The target was an HTH dtxR-type domain-containing protein from Enterococcus, possibly a single domain of it: MGTFSAEKEEYLKLISHYQNQNGIARTGHLAKKLSITKSSVTEMLQKLSKENFVKYVPYQGVYLTEKGVRYITYLNKKQMLLSCFLENSLKCSEEEMEGILDELEHIQNEVFFDKLEQYLKEV

The starting binder was a nanobody: QVQLVESGGGLVQAGASLRLSCAASGSTDTDGIDEMGWYRQAPGKQRELVAAILTDIGMTNYADSVKGRFTISRDRAKNMVYLQMNSLKPEDTAVYYCNFNSTKGRDVETSWGQGTQVTVSS

Folding the sequences together gives this model.
């Protein structure tokens, strides 16, 4: 995977959320939550399936593969690193953090997160 | 390679408390900040995250269903991670698994324990 987009990450996060809530993510729920058409959802799920992040099960929905679960683990770590930095280093309030996290969570440059990780390990 | 051994499971009544322990051994000293966590799997359900901790910095994350009732903590000197489970409900009945995630960039290597059964009777 050379380049990853915020859109792909949002799909994987939402699929993970529905899967964790006792089920399989259904295309109708994804379309509603993302405010897009079911055909657009299907197109992205096919792309993610081709990349082996999800399995699309006809008449059932979609769930994460092991590769998808590993990527969600990575995304969760990014959010935890950002939360730690914002709360403990920058002293952001809970309210301030929500807005900032929304803006920062999709940074694709891994050097930023590598440096953030090293910084936090040392403080 | 990391080996994980869980303990502390059992049968309790609703409202009781349990403390799960997970001992990690092997190659736990990595370049990055590692994650340890607790997952659970009830019959007929997918394995789900309960709580996670970034071991070097102590940052935690909880499933909504357990916030305020469960606490993950660590003892870095002993390579132990704990899950304190208070106000247990029948819905918490599951096999609880400890895991260890070693992350470098986007690459994640995951190790799992064998699991420990928690049963909460009404």
């Amino acid at each position: 995977m050379g380049t990853f987009s915020a859109e792909k990450e949002e799909y994987l996060k939402l699929i993970s959320h529905y899967q964790n809530q006792n089920g399989i993510a259904r295309t109708g729920h994804l379309a509603k939550k993302l405010s897009i058409t079911k055909s657009s959802v299907t197109e992205m799920l096919q792309k993610l399936s081709k990349e082996n992040f999800v399995k699309y099960v006809p008449y059932q929905g979609v769930y994460l593969t092991e590769k998808g679960v590993r990527y969600i683990t990575y995304l969760n770590k990014k959010q935890m690193l950002l939360s730690c930095f914002l709360e403990n280093s920058l002293k952001c309030s809970e309210e301030e953090m929500e807005g900032i996290l929304d803006e920062l969570e999709h940074i694709q440059n891994e050097v930023f997160f590598d440096k953030l990780e090293q910084y936090l390990k040392e403080v | 390679q990391v080996q994980l051994v869980e303990s502390g499971g059992g049968l309790v009544q609703a409202g009781a408390s349990l403390r799960l322990s997970c001992a990690a051994s092997g190659s736990t000293d990595t370049d990055g900040i590692d994650e340890m966590g607790w997952y659970r799997q009830a019959p007929g359900k997918q394995r789900e995250l309960v709580a996670a901790i970034l071991t070097d910095i102590g940052m935690t994350n909880y499933a909504d269903s357990v916030k305020g009732r469960f606490t993950i903590s660590r003892d870095r000197a002993k390579n132990m991670v704990y899950l304190q489970m208070n106000s247990l409900k029948p819905e918490d009945t599951a096999v609880y698994y400890c895991n260890f995630n070693s992350t470098k960039g986007r690459d994640v290597e995951t190790s799992w324990g064998q699991g420990t059964q928690v049963t909460v009777s009404s």

The site was mostly helical. The binder's CDR2 loop lay against target Met80, Leu81, Ser83 and Cys84, CDR1 reached target Lys77, Glu117 and Lys121, and CDR3 covered target Arg70, Thr73, Tyr74 and Glu110. Residues are numbered sequentially along each chain, without an antibody scheme.

All structures and binding effects described here were predicted, and none was measured. Each design was made from, and compared with, the best one so far, called the parent.

The first design combined Ile53→Tyr in CDR2 with Val108→Trp in CDR3 and was far inferior by the score. Binder Ile53 had only grazed target Met80, while Val108 had rested against target Arg70, Thr73 and Tyr74. The variant could not be placed reliably on the target. One or both rings may have been too bulky, but there were no dependable contacts to confirm this.

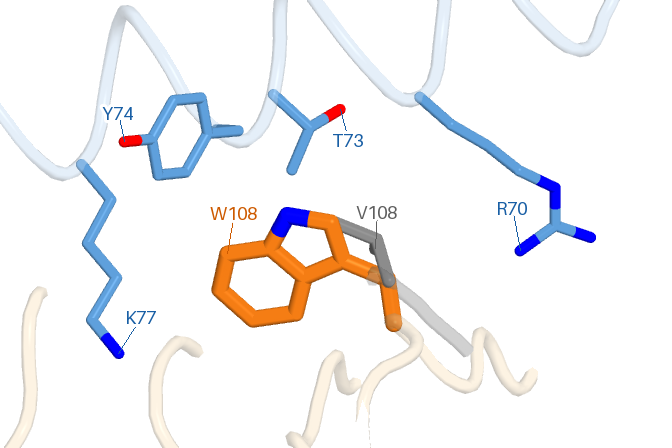
Val108→Trp is overlaid on the parent's pose near target Arg70, Thr73 and Tyr74, with the old side chain gray, the new one orange and target residues blue. Here and below, any dashes link polar atoms that lie close in one sampled model; only those that persist from model to model count as bonds in the text.

Gly105→Thr in CDR3 scored as inferior to the parent. The glycine had lightly touched target Tyr74 and Glu110, and threonine brushed only Tyr74. Hydrogen bonds appeared elsewhere, but binder Arg106 stopped packing against target Glu110, and binder Val108 left target Thr73. Adding a side chain may have disturbed the loop.

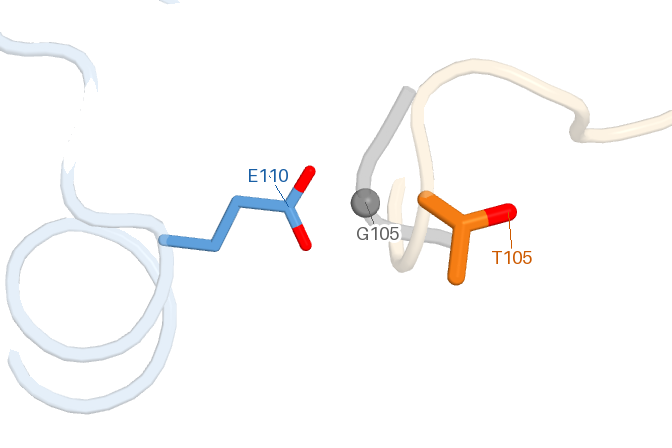
Gly105→Thr is shown beside target Glu110.

Met59→Tyr in CDR2 was superior by the score and was carried forward. Methionine had lain against target Met80, Ser83 and Cys84. Tyrosine kept the last two and reached target Glu87, packing against it and forming a hydrogen bond. A ring tipped with a hydroxyl probably suited this patch with its acidic edge, even though binder Asp56 lost its salt bridge to target Lys121.

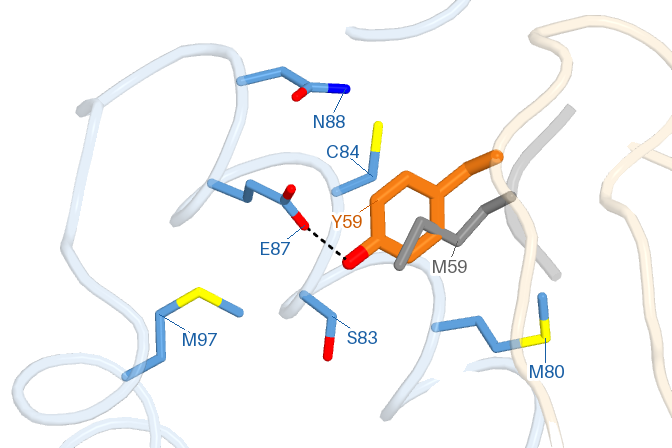
Met59→Tyr is shown with target Met80, Ser83, Cys84 and Glu87.

Pairing Arg106→Asn with Val108→Tyr in CDR3 gave an inferior score. Arginine had lain against target Tyr71 and Tyr74, hydrogen-bonded to Gln108 and formed a salt bridge with Glu110. The short, neutral asparagine scarcely reached Glu110. The new tyrosine kept target Arg70 and exchanged Thr73 for Tyr74, and the binder shifted on the target. Losing arginine's reach and charge was a plausible cost, though neither change was tested alone.

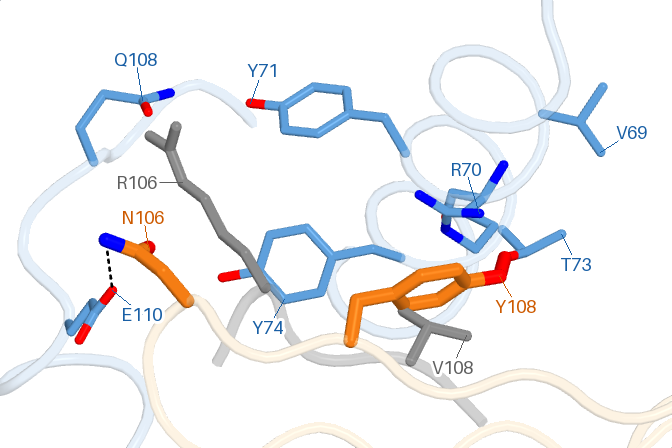
Arg106→Asn and Val108→Tyr are shown with target Arg70, Tyr74, Gln108 and Glu110.

With Thr60→Val in CDR2, the design was inferior by the score. The change replaced a hydroxyl with a methyl group, and both residues merely skimmed target Met80. A few contacts lapsed elsewhere, including that of binder Ile57 with target Cys84, but those at position 60 did not explain the result.

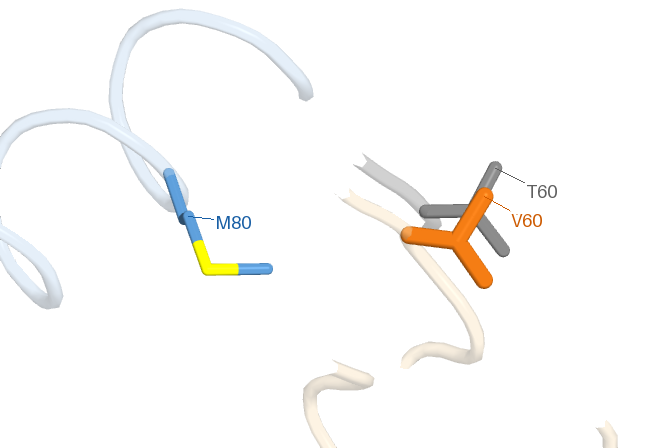
Thr60→Val is shown beside target Met80.

Ile53→Thr and Tyr59→Phe, both in CDR2, together scored as far inferior. Binder position 53 lost its faint contact with target Met80. Phenylalanine packed against target Met80, Ser83 and Cys84 but had no hydroxyl to offer Glu87. That lost hydrogen bond may have been only part of the cost: both designs that replaced Ile53 fell sharply, so it may have supported the loop's shape.

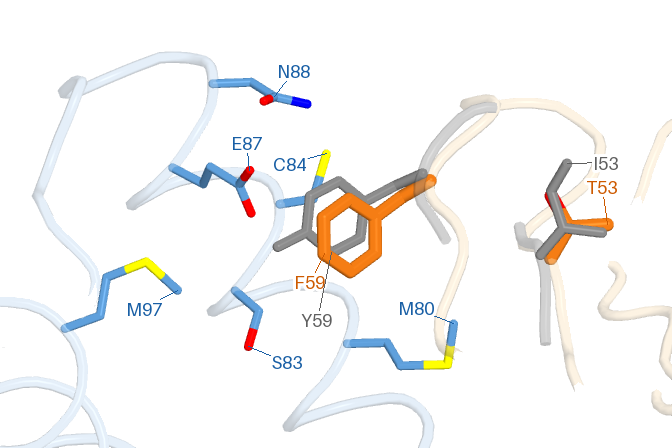
Ile53→Thr and Tyr59→Phe are shown with target Met80, Ser83, Cys84 and Glu87.

Gly32→His in CDR1 with Asn101→Ser in CDR3 left the score about level, and the parent stayed. Glycine had grazed target Glu117 and Lys121, whereas histidine found no lasting partner. Serine loosened the asparagine's contact with target Thr73. Backbone hydrogen bonds from binder Asp31 and Ile33 disappeared, while binder Asp34 gained a salt bridge to target Lys77 but approached the like-charged Glu117. Gains and losses may have cancelled.

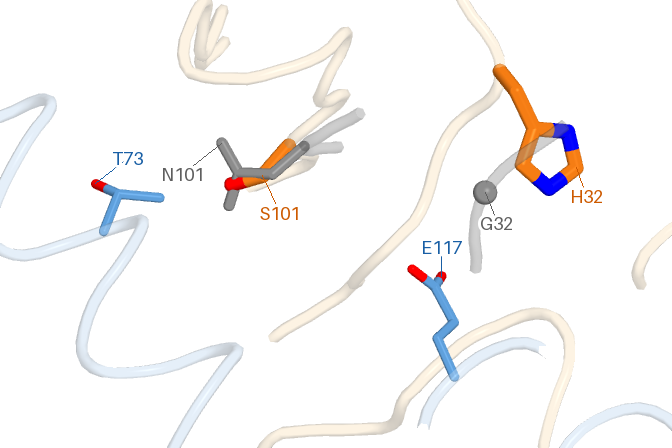
Gly32→His and Asn101→Ser are shown with target Thr73 and Glu117.

Thr103→Val in CDR3 was comparable to the parent by the score and was not kept. Valine preserved threonine's packing and backbone hydrogen bond with target Lys77 and added contact with Tyr74. The threonine hydroxyl therefore seemed dispensable, as might be expected when the hydrogen bond runs through the backbone.

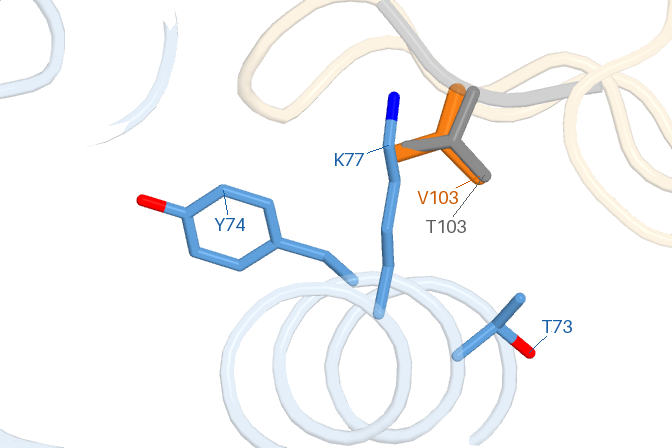
Thr103→Val is shown with target Thr73, Tyr74 and Lys77.

Gly105→Val in CDR3 produced an inferior score. The glycine's light contacts with target Tyr74 and Glu110 went unreplaced, and binder Gln46 in the framework left target Asn20 and Gly23. Since threonine had also scored poorly here, the loop probably needed glycine's flexibility, or at least could not accommodate branching close to the backbone.

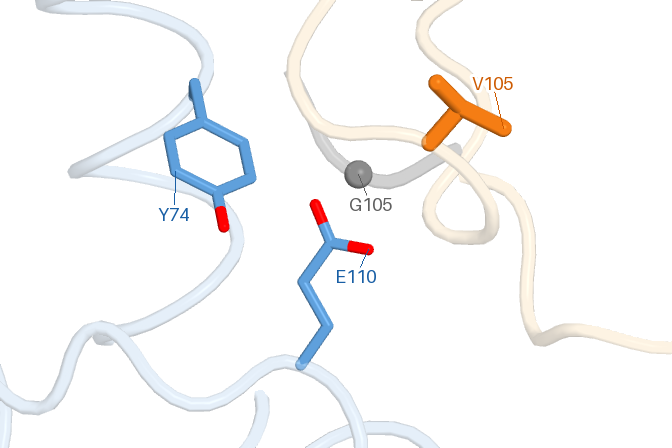
Gly105→Val is shown with target Tyr74 and Glu110.

The design carrying Ala52→Thr in CDR2 was inferior by the score. Alanine had sat against target Met80, yet the larger threonine hardly touched it, and binder Asn61 lost its Met80 contact too. A small side chain may have let this face of the binder settle closer to the methionine.

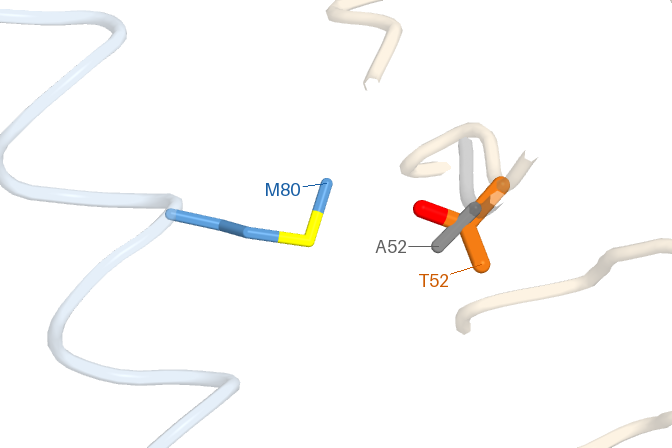
Ala52→Thr is shown beside target Met80.

Glu35→Met in CDR1 together with Thr103→Ile in CDR3 scored as superior, making a new parent. Glutamate had only brushed target Met80, whereas methionine packed against target Thr73 and Lys77. Isoleucine retained the packing and backbone hydrogen bond with Lys77. Lysine has a long hydrocarbon stem below its charge, which may have favored nonpolar neighbors, but the gain could not be assigned to either change alone.

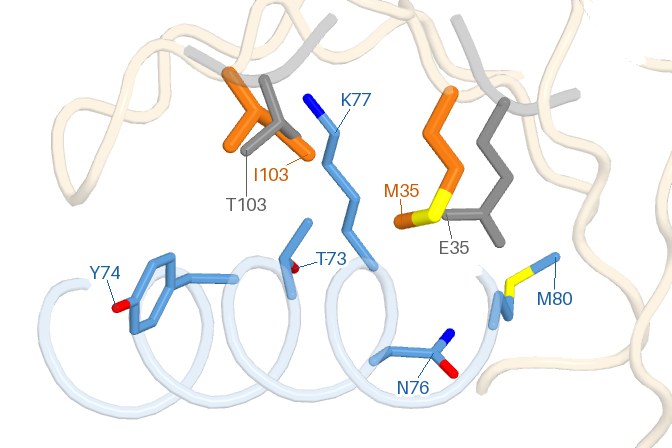
Glu35→Met and Thr103→Ile are shown with target Thr73, Tyr74, Lys77 and Met80.

Thr110→Trp in CDR3 was superior by the score and was retained. Threonine had made no consistent contact, while tryptophan spread across target Glu66, Val69 and Arg70. Binder Val108 also gained a backbone hydrogen bond to target Arg70, although it and binder Asn101 drew away from target Thr73. The broad ring probably helped by covering helix surface that threonine could not reach.

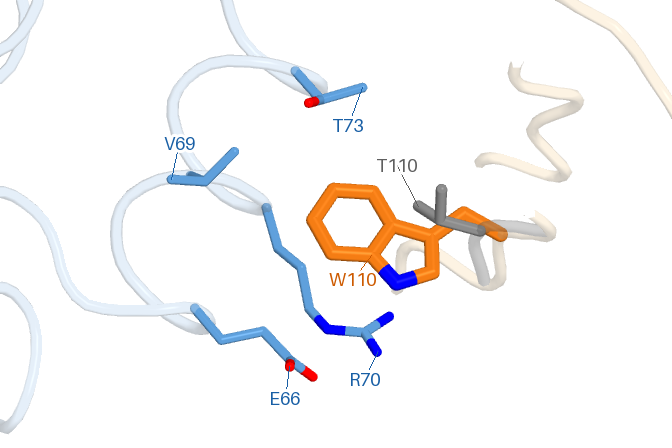
Thr110→Trp is shown with target Glu66, Val69, Arg70 and Thr73.

Combining Ala52→Glu and Asn61→Leu in CDR2 made the score inferior. Both positions packed against target Met80 before and after, so the contacts offered no explanation. A larger, charged residue at binder position 52 may have been unfavorable, in keeping with the threonine result, but the leucine could also have contributed.

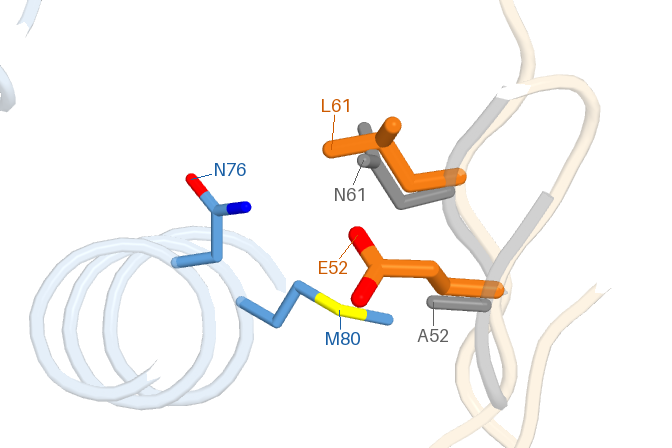
Ala52→Glu and Asn61→Leu are shown with target Asn76 and Met80.

After Ile57→Leu in CDR2, the score was essentially unchanged, and isoleucine stayed. Both isomers lay against target Leu120 and Lys121, suggesting that either hydrophobic shape would serve. Binder Ile103 lost its backbone hydrogen bond to target Lys77 without evident cost.

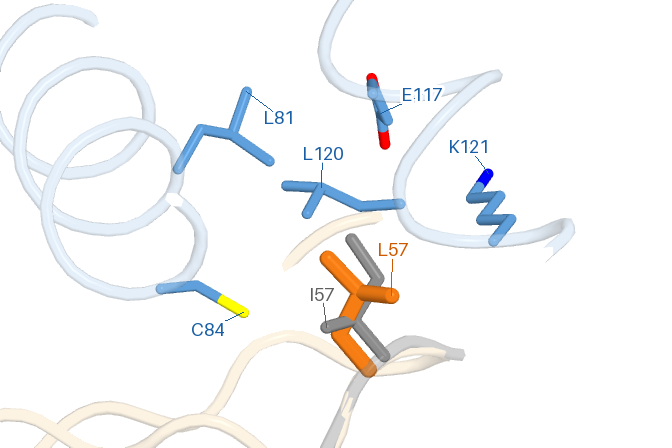
Ile57→Leu is shown with target Leu81, Cys84, Leu120 and Lys121.

Met35→Val in CDR1 with Asn61→Arg in CDR2 was inferior by the score. Valine still met target Lys77, and arginine still met target Met80. The losses lay elsewhere: binder Gln46 and Glu48 left target Gln19 and Asn20, and binder Tyr59 left target Met80. The pair may have altered how the binder sat, with neither change separately implicated.

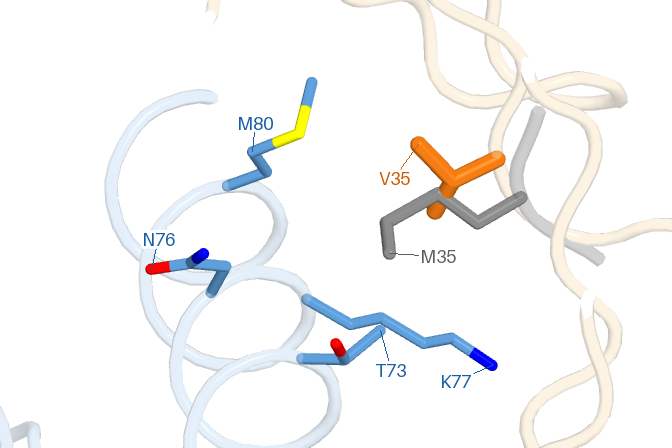
Met35→Val is shown with target Thr73, Asn76, Lys77 and Met80.

A design with Leu54→Trp in CDR2 and Trp110→Phe in CDR3 scored as far inferior. At binder position 54, tryptophan kept target Met80 but traded Leu81 for Lys77, while binder Met35 lost target Lys77 and binder Ala52 lost target Met80. At position 110, phenylalanine kept target Val69 and Arg70 but traded Glu66 for Thr73. Crowding at the first position, reduced reach at the second, or both could have caused the fall.

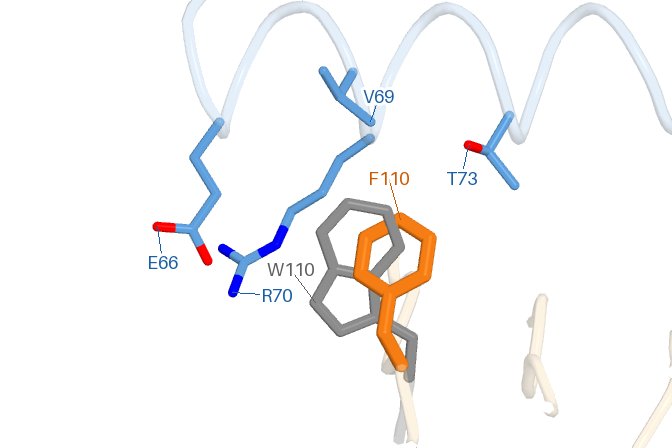
Trp110→Phe is shown with target Glu66, Val69, Arg70 and Thr73.

Asp56→Val in CDR2 scored about even with the parent and was not adopted. Valine kept the packing against target Lys121 but could not form aspartate's salt bridge. That bridge apparently added little, as is common for charge pairs that compete with water.

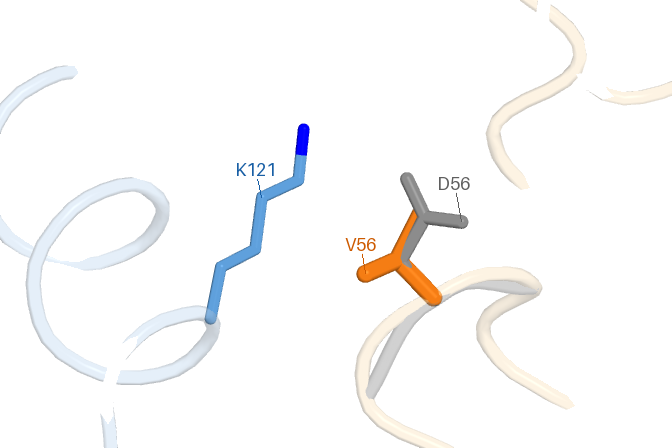
Asp56→Val is shown beside target Lys121.

Asn101→Gln with Val108→Asp, both in CDR3, was inferior by the score. Glutamine packed against target Thr73, which asparagine had only skimmed. Aspartate, however, barely reached target Arg70, giving up valine's backbone hydrogen bond to it and the packing against Arg70 and Tyr74. Binder Arg106 also lost its hydrogen bond to target Gln108. The acid formed no salt bridge despite the nearby arginine, and the lost packing may have outweighed any benefit from glutamine.

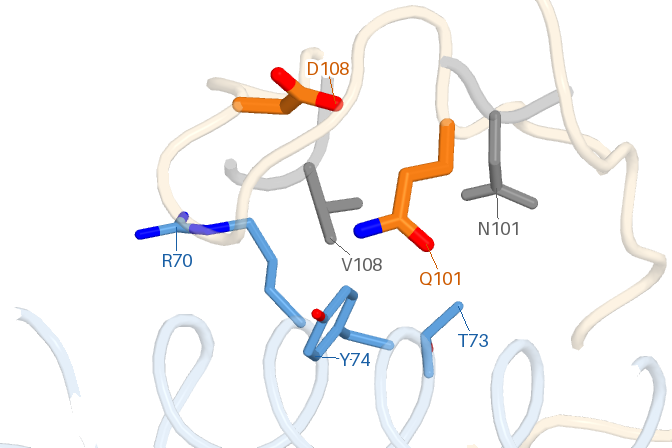
Asn101→Gln and Val108→Asp are shown with target Arg70, Thr73 and Tyr74.

The best design carried Glu35→Met, Met59→Tyr, Thr103→Ile and Thr110→Trp. It was far superior to the start by the score, and its interface was predicted with confidence.

Its sequence was: QVQLVESGGGLVQAGASLRLSCAASGSTDTDGIDMMGWYRQAPGKQRELVAAILTDIGYTNYADSVKGRFTISRDRAKNMVYLQMNSLKPEDTAVYYCNFNSIKGRDVEWSWGQGTQVTVSS

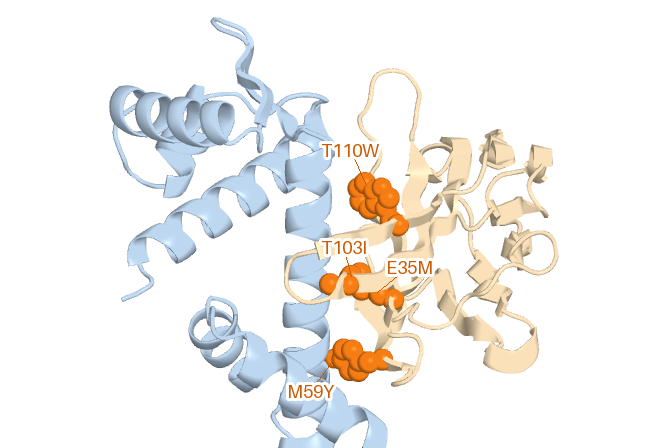
The final complex is shown with the target pale blue, the binder pale orange and the side chains that differ from the start as orange spheres.

For this target, the predictions favored broad packing along the helical surface from Glu66 to Glu87, with polar groups placed where they could reach a partner. The clearest evidence came from single changes: tyrosine at binder position 59, hydrogen-bonded to target Glu87, and tryptophan at 110, covering target Glu66, Val69 and Arg70. Between them, the nonpolar binder residues Met35 and Ile103 were favored as a pair around target Lys77, which also formed a salt bridge with binder Asp34.

The predictions also favored a small alanine at binder position 52, which met target Met80 alongside binder Leu54 and Asn61. In CDR3 they favored a compact, hydrophobic Val108 against target Arg70 and Tyr74, and a long, positive Arg106 reaching target Gln108 and Glu110. Support for binder positions 54, 61, 106 and 108 was less direct, since they changed only in pairs. Near target Lys121 there was more freedom, with valine tolerated at binder position 56 and leucine at 57.

The changes to avoid, by these predictions, were branched side chains at binder Gly105, larger ones at Ala52, valine at Thr60, and possibly replacement of Ile53 or an aromatic or acidic residue at 108. Several of those positions hardly touched the target, so sparse contact did not mean that a residue was free to change.